# Minibinder design review: glutathione transferase

The target was glutathione transferase from Pentapetalae, possibly a single domain of it.

Target sequence: MVVKVYGLAYVSLKHVLVCLIEKEIEFETVPVDIFKGEHKDPEFLKLQPFGVLPLIQDGDYSLYESRAIIRYYAEKYKS

Starting binder: PPKTLADHIADAFDEVQRLLEAGTFTDRVMQDILDRLEREQGITPRQRRMLARAFRQMRREWNELMARLGLLNN

Structure prediction before any mutation:
């Protein structure tokens, strides 16, 4: 099962990706083209009603806000 | 306290960002950064692969942003 990371690696995902890579948690990025308004698409809003990035989806679990995501994985994958 | 591996990886992301903004990020430069992380910080082959993928994604996003803003008119 692969964590889906919604956002742009250049802009919004740096701290989340650092965490996932350090812990070797496999992920795939799902580009959300904010210039085309994809963060406001109905399908995205089902996952994140406020249309805010970053967002992760880990199985059925969704979580947003960079610091919350990092804390979640720090607790889940304590090394 | 000494920098953690996560700190070094974060620094690498910052370095890639600066190189993209300067127009000097190449595949060779990416490999040099990864070689240094492997040599000096002991990143695993899996971490190296994940980093390479992330850095290439950053380049794609940067190029798309520049194209949309018209800042690459030449």
């Amino acid at each position: 099962m692969v964590v889906k990371v919604y956002g742009l690696a250049y802009v919004s995902l740096k701290h989340v990706l650092v965490c996932l890579i350090e812990k070797e948690i496999e992920f795939e990025t799902v580009p959300v083209d904010i210039f085309k308004g994809e963060h406001k698409d109905p399908e995205f809003l089902k996952l994140q009603p406020f249309g805010v990035l970053p967002l992760i989806q880990d199985g059925d679990y969704s979580l947003y806000e960079s610091r919350a995501i990092i804390r979640y994985y720090a607790e889940k994958y304590k090394s | 306290p000494p920098k953690t591996l996560a700190d070094h990886i974060a620094d690498a992301f910052d370095e890639v960002q600066r190189l993209l903004e300067a127009g000097t990020f190449t595949d060779r430069v990416m490999q040099d950064i990864l070689d240094r992380l492997e040599r000096e910080q002991g990143i695993t082959p899996r971490q190296r692969r994940m980093l390479a993928r992330a850095f290439r994604q950053m380049r794609r996003e940067w190029n798309e942003l520049m194209a949309r803003l018209g800042l690459l008119n030449n």

All structures and binding outcomes here were computed, and none was measured.

## The target helix and its flanking loops

The first mutant changed binder F to W at position 13 and M to Q at position 50. Once it was adopted, the binder was predicted to bind more tightly. The larger ring kept target K14, L17 and V18, and reached A9 in place of I21. Binder Q50 lay against target I21 and F27 as methionine had, but traded contact with E24 for a hydrogen bond to the I25 backbone. Either edit could have helped, and this mutant became the current lead.

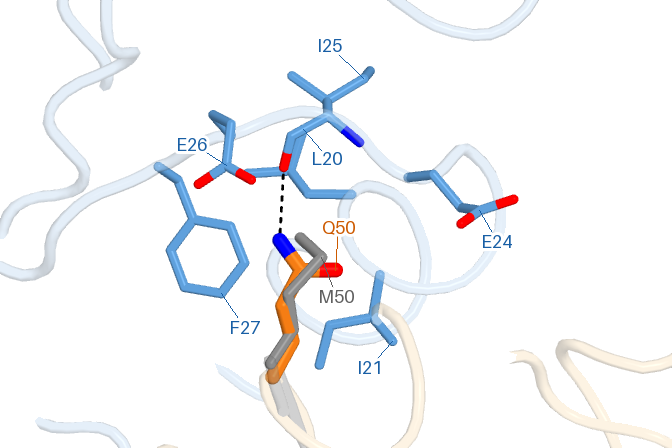
M to Q at position 50 near target I21, I25 and F27, with the old side chain gray, the new one orange and target residues blue. Only one of the repeated predictions is pictured each time, with dashes for its possible hydrogen bonds; some don't hold up in repeat predictions, and the text doesn't count them.

With T to L at position 44 and L to M at position 65, predicted binding was comparable. Binder L44 could not make threonine's hydrogen bond to target E24, while M65 kept target F35 and added Y10. The loss and gain may have cancelled, and neither edit was kept.

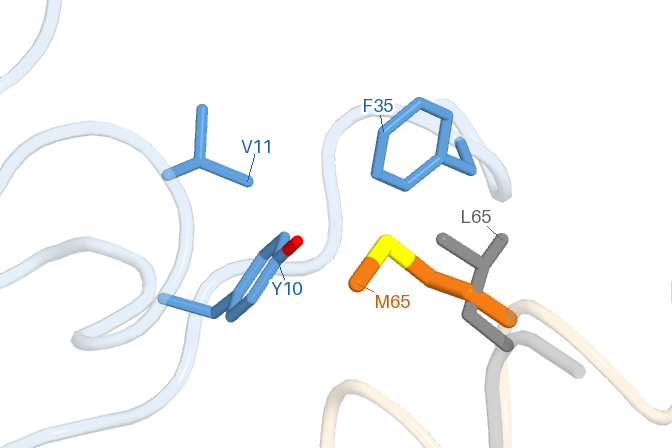
L to M at position 65 beside target Y10 and F35.

Checked in silico, A to S at position 10, W to F at position 13 and G to E at position 70 looked like a downgrade. Serine gained a hydrogen bond to target K14, but the smaller ring gave up target A9 and L17 while regaining I21. Binder position 70 made no lasting contact either way. The ring seemed the likeliest cause, and the current lead stood.

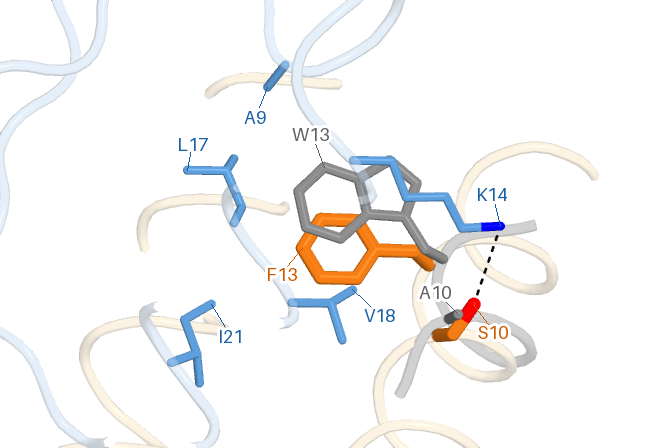
W to F at position 13 and A to S at position 10, near target A9, K14, L17 and V18.

The next mutant combined W to L at position 13, L to F at position 51 and E to N at position 61, and was predicted to bind far more loosely. In the current lead, binder W13 and L51 covered the target helix, and E61 hydrogen-bonded to the backbone of target A9 and Y10. The discarded mutant could not be placed reliably, so no new contacts explained the drop.

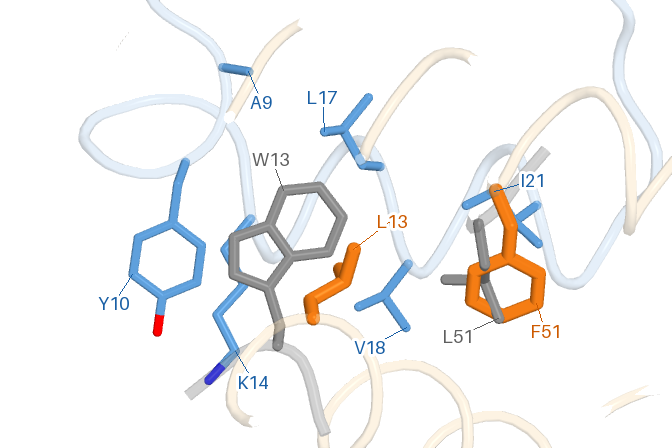
W to L at position 13 and L to F at position 51, with target K14, L17, V18 and I21.

## The charged edges

With L to A at position 5, R to H at position 46 and M to Q at position 58, binding was expected to be much poorer. Alanine lost leucine's contact with target E22. Histidine replaced arginine's salt bridge to target E26 with a hydrogen bond and lost the bond to the E24 backbone. Binder Q58 still touched target A9 and Y10, making the other two edits the more visible suspects. None was kept.

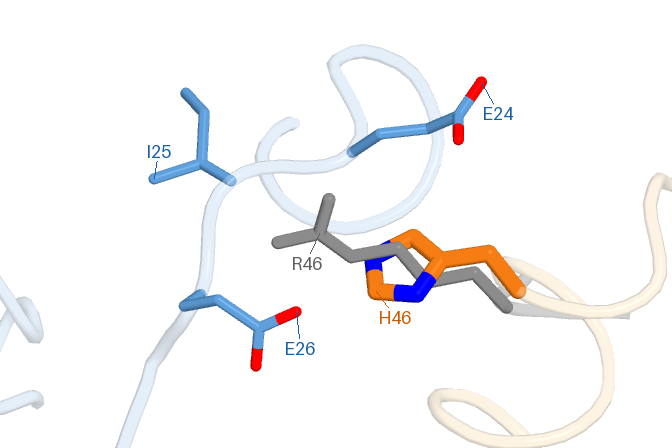
R to H at position 46 beside target E24 and E26.

In silico, L to N at position 5 with R to E at position 68 was a downgrade and was dropped. Contact between binder position 5 and target E22 vanished again. Binder R68 had bonded to the target F35 backbone and rested against K36, whereas glutamate sat near target D33, where repulsion was plausible.

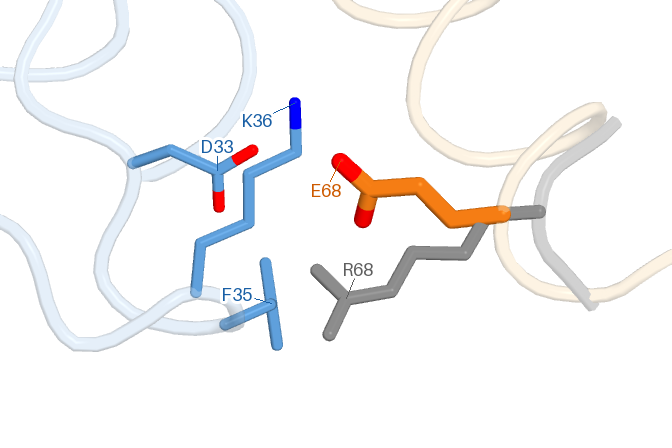
R to E at position 68 near target D33, F35 and K36.

## Along the target helix

After W to M at position 13, Q to Y at position 47 and W to L at position 62, modelled binding was far looser. The edits removed the binder's tryptophan rings from the target helix and target Y10, along with an amide bonded to the backbone of target I21 and E22. No dependable complex emerged to show which loss mattered, and the current lead stayed.

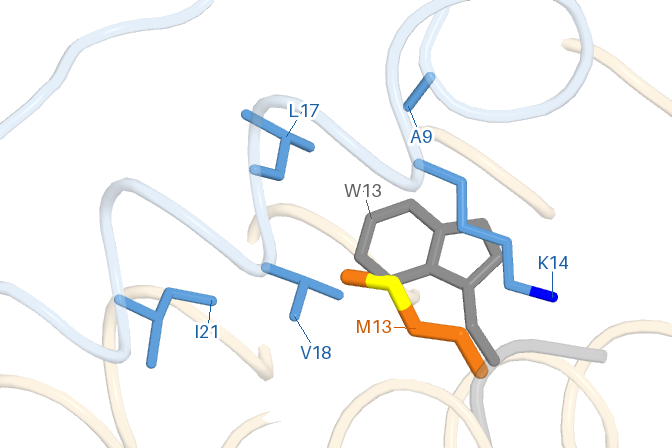
W to M at position 13, with target A9, K14, L17 and V18.

Making A to F at position 6, E to Y at position 21 and Q to F at position 47 gave much poorer predicted binding. Binder position 6 shifted from target E22 to H15, V18 and C19. Tyrosine lost glutamate's hydrogen bond to target Y10, and binder F47 touched target I21 and E22 without bonding to their backbone. Added hydrophobic contact apparently could not replace those polar bonds, and the mutant was set aside.

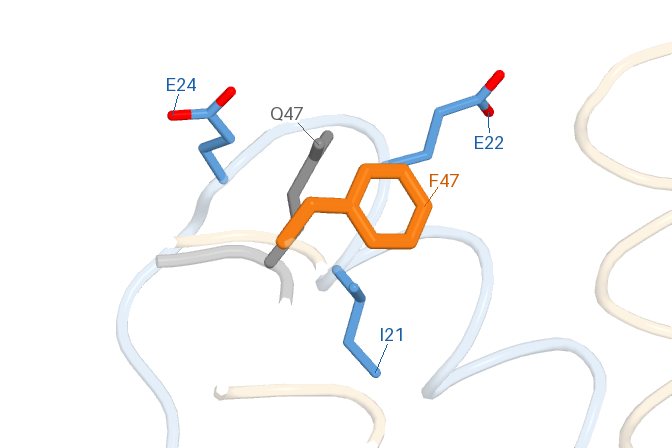
Q to F at position 47 beside target I21, E22 and E24.

When modelled, A to H at position 10, W to K at position 13 and W to L at position 62 looked like a large downgrade and went no further. The binder's placement was too uncertain to read contacts from. Lysine may have been a poor substitute for a ring that had covered hydrophobic target L17 and V18 next to positively charged K14.

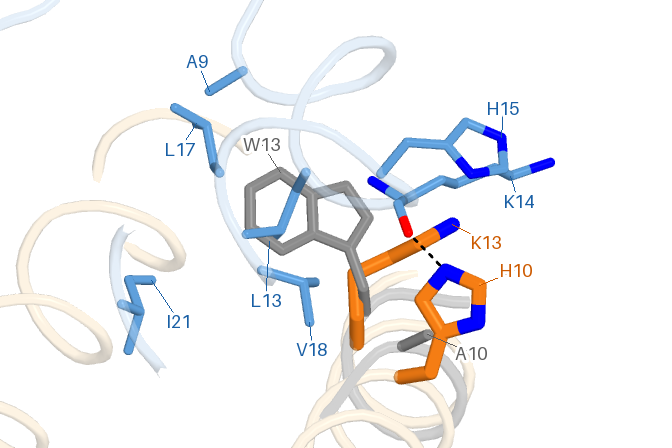
W to K at position 13 and A to H at position 10, with target K14, H15, L17 and V18.

With A to K at position 6 and R to K at position 46 in place, the binder was predicted to bind about as before. Binder K6 touched target V18 instead of E22. Binder K46 reproduced arginine's salt bridge to target E26 and its bond to the E24 backbone, suggesting that either long cation suited this acidic patch. The current lead was unchanged.

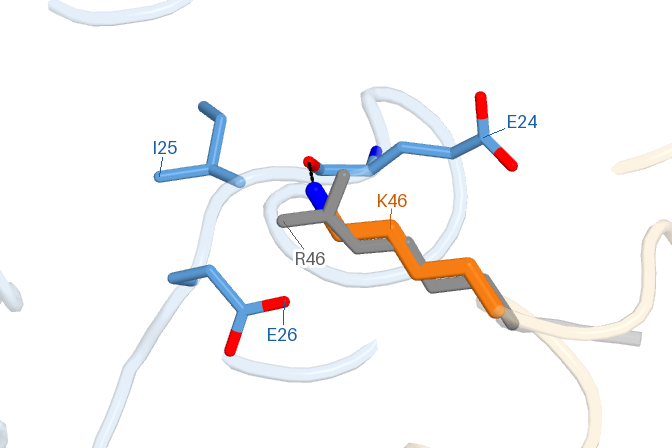
R to K at position 46 beside target E24 and E26.

Given I to V at position 9, D to E at position 14 and L to D at position 65, binding was expected to be much poorer. The two conservative edits preserved contact with target V18 and the salt bridge to target K14. Binder D65, however, lost leucine's contact with target F35 and brought a negative charge near target D33, probably the main cost. The edits were dropped.

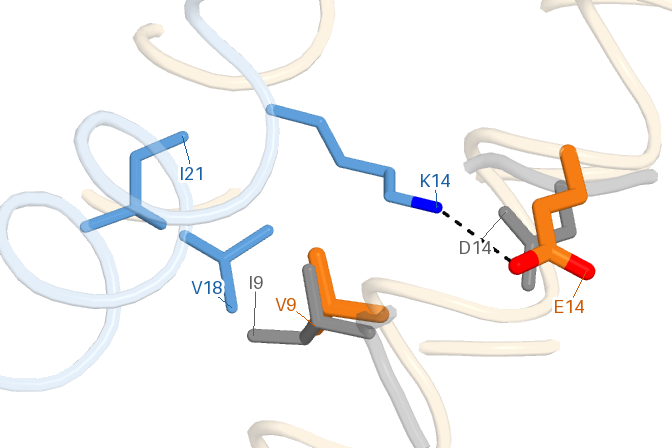
I to V at position 9 and D to E at position 14, near target K14 and V18.

## The loop around target Y10

Checked in silico, Q to A at position 17, R to M at position 46 and E to D at position 61 looked like a downgrade. Alanine hardly reached target Y10, where glutamine had rested. Methionine stayed against target E24 and E26 without arginine's polar bonds. Aspartate kept the backbone bonds to target A9 and Y10 but no longer fitted closely against A9. Each edit gave something up, and none was retained.

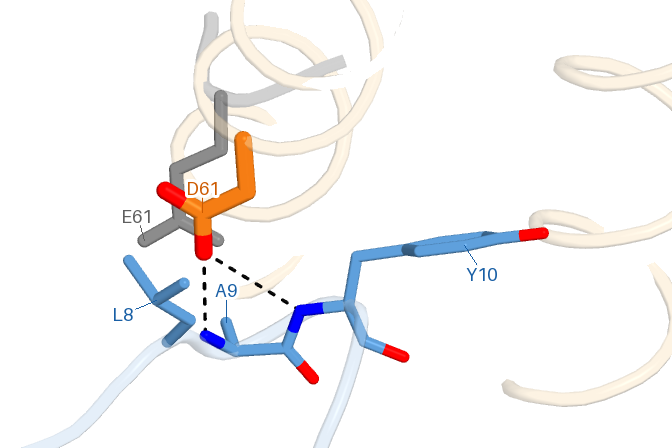
E to D at position 61 beside target L8, A9 and Y10.

Once Q to H at position 17, W to F at position 62 and L to H at position 65 were made, predicted binding tightened. Binder H17 kept contact with target Y10 and added a hydrogen bond to its backbone, while binder F62 and H65 preserved contact with target Y10 and F35 respectively. The new bond was a plausible cause, though never isolated. This mutant became the current lead.

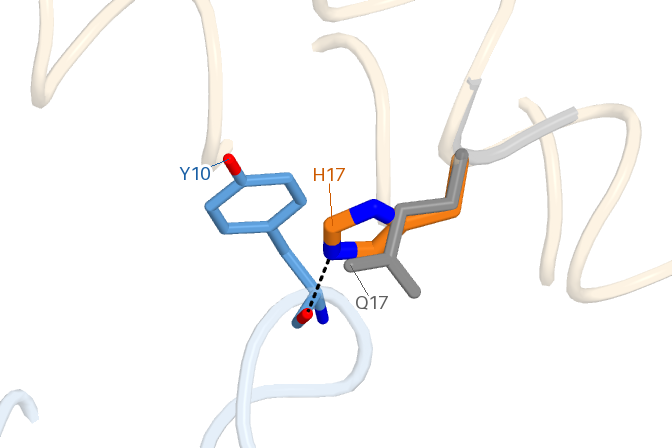
Q to H at position 17 beside target Y10.

With H to M at position 17, L to A at position 51 and H to M at position 65, computed binding was poorer. Binder M17 touched target Y10 but could not bond to its backbone, and alanine only grazed target I21, which leucine had covered. Extra contact between binder M65 and target Y10 apparently did not compensate, so the current lead held.

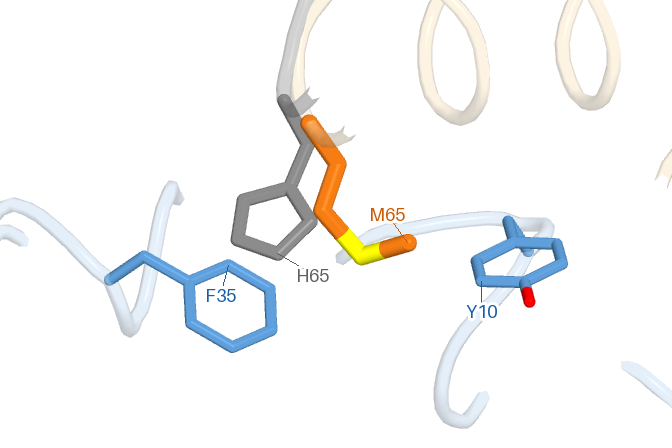
H to M at position 65 near target Y10 and F35.

In the model, R to F at position 53, Q to M at position 57 and E to K at position 61 amounted to a large downgrade. The old side chains had hydrogen-bonded, respectively, to the target's F27 backbone, to T29, and to the backbone of A9 and Y10. Their replacements stayed nearby but made none of those bonds, a likely reason for the drop. The mutant was discarded.

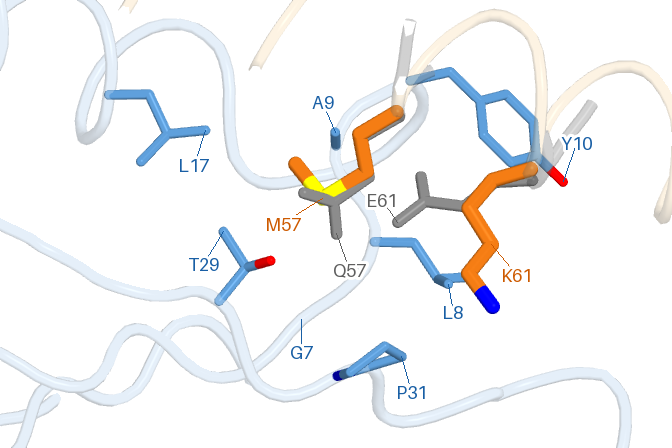
E to K at position 61 and Q to M at position 57, near target A9, Y10, T29 and P31.

After W to T at position 13 and H to N at position 17, the binder was predicted to bind far more loosely. Threonine only brushed target K14 and V18, abandoning tryptophan's broad footprint, and asparagine lost the bond to the target Y10 backbone. Both seemed too short for their sites, and neither was kept.

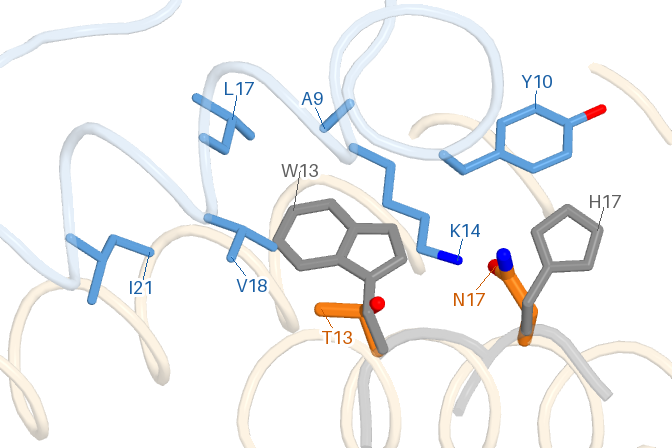
W to T at position 13 and H to N at position 17, near target Y10, K14 and V18.

With A to L at position 10, E to Q at position 61 and G to E at position 70, binding was expected to be better. Leucine settled against target K14, H15 and V18, where alanine had scarcely reached. Glutamine kept the backbone bonds to target A9 and Y10 without needing a charge, and binder E70 made no stable contact. The added packing was the likeliest explanation, and all three edits entered the current lead.

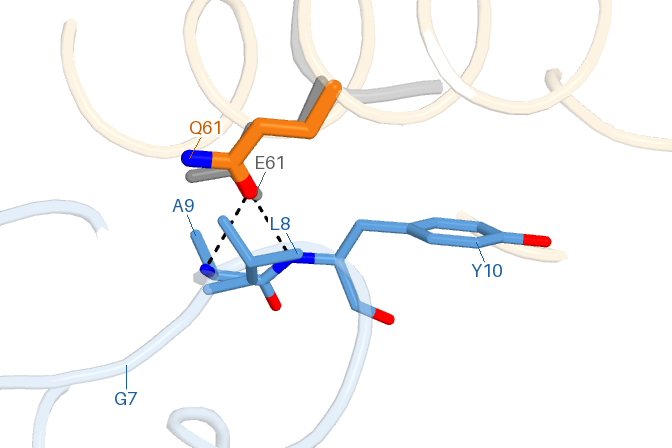
E to Q at position 61 beside target L8, A9 and Y10.

Checked in silico, H to V at position 17, E to F at position 21 and Q to W at position 57 looked like a large downgrade. Tryptophan spread over target A9, L13, L17 and T29 but lost glutamine's bond to T29. Binder positions 17, 21 and 61 all lost their hydrogen bonds to target Y10, which new backbone bonds elsewhere apparently could not offset. The edits were not kept.

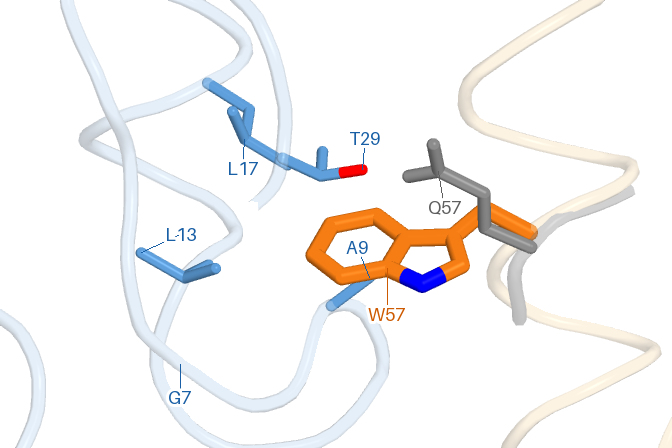
Q to W at position 57 among target A9, L13, L17 and T29.

## The whole interface

The best design was predicted to bind far better than the start, with a confidently modelled interface. Its new residues were L10, W13, H17, Q50, Q61, F62, H65 and E70.

Final binder: PPKTLADHILDAWDEVHRLLEAGTFTDRVMQDILDRLEREQGITPRQRRQLARAFRQMRRQFNEHMARLELLNN

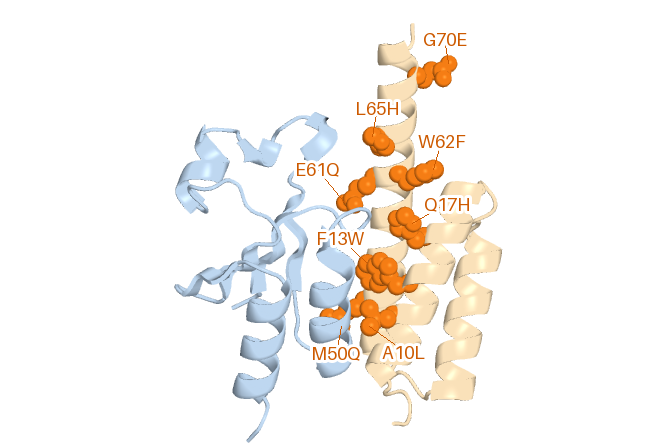
The final complex, with the target pale blue, the binder pale orange and side chains that differ from the start as orange spheres.

Because edits came in groups, preferences at single positions remained inferences. Against the target helix, the predictions favored tryptophan at binder position 13, supported by leucines at 5, 10 and 51. Around target A9 and Y10, they favored hydrogen-bonding side chains with enough reach: binder H17, E21, and Q or E at 61. Along target I21 to F27, they favored binder Q47 and Q50 bonding to the backbone, with R or K at 46 facing target E26. Beside target F35, binder position 65 accepted L, M or H.

The predictions disfavored shrinking binder W13, placing acids at binder positions 65 or 68 near target D33, and exchanging the binder's backbone-bonding side chains for hydrophobic ones.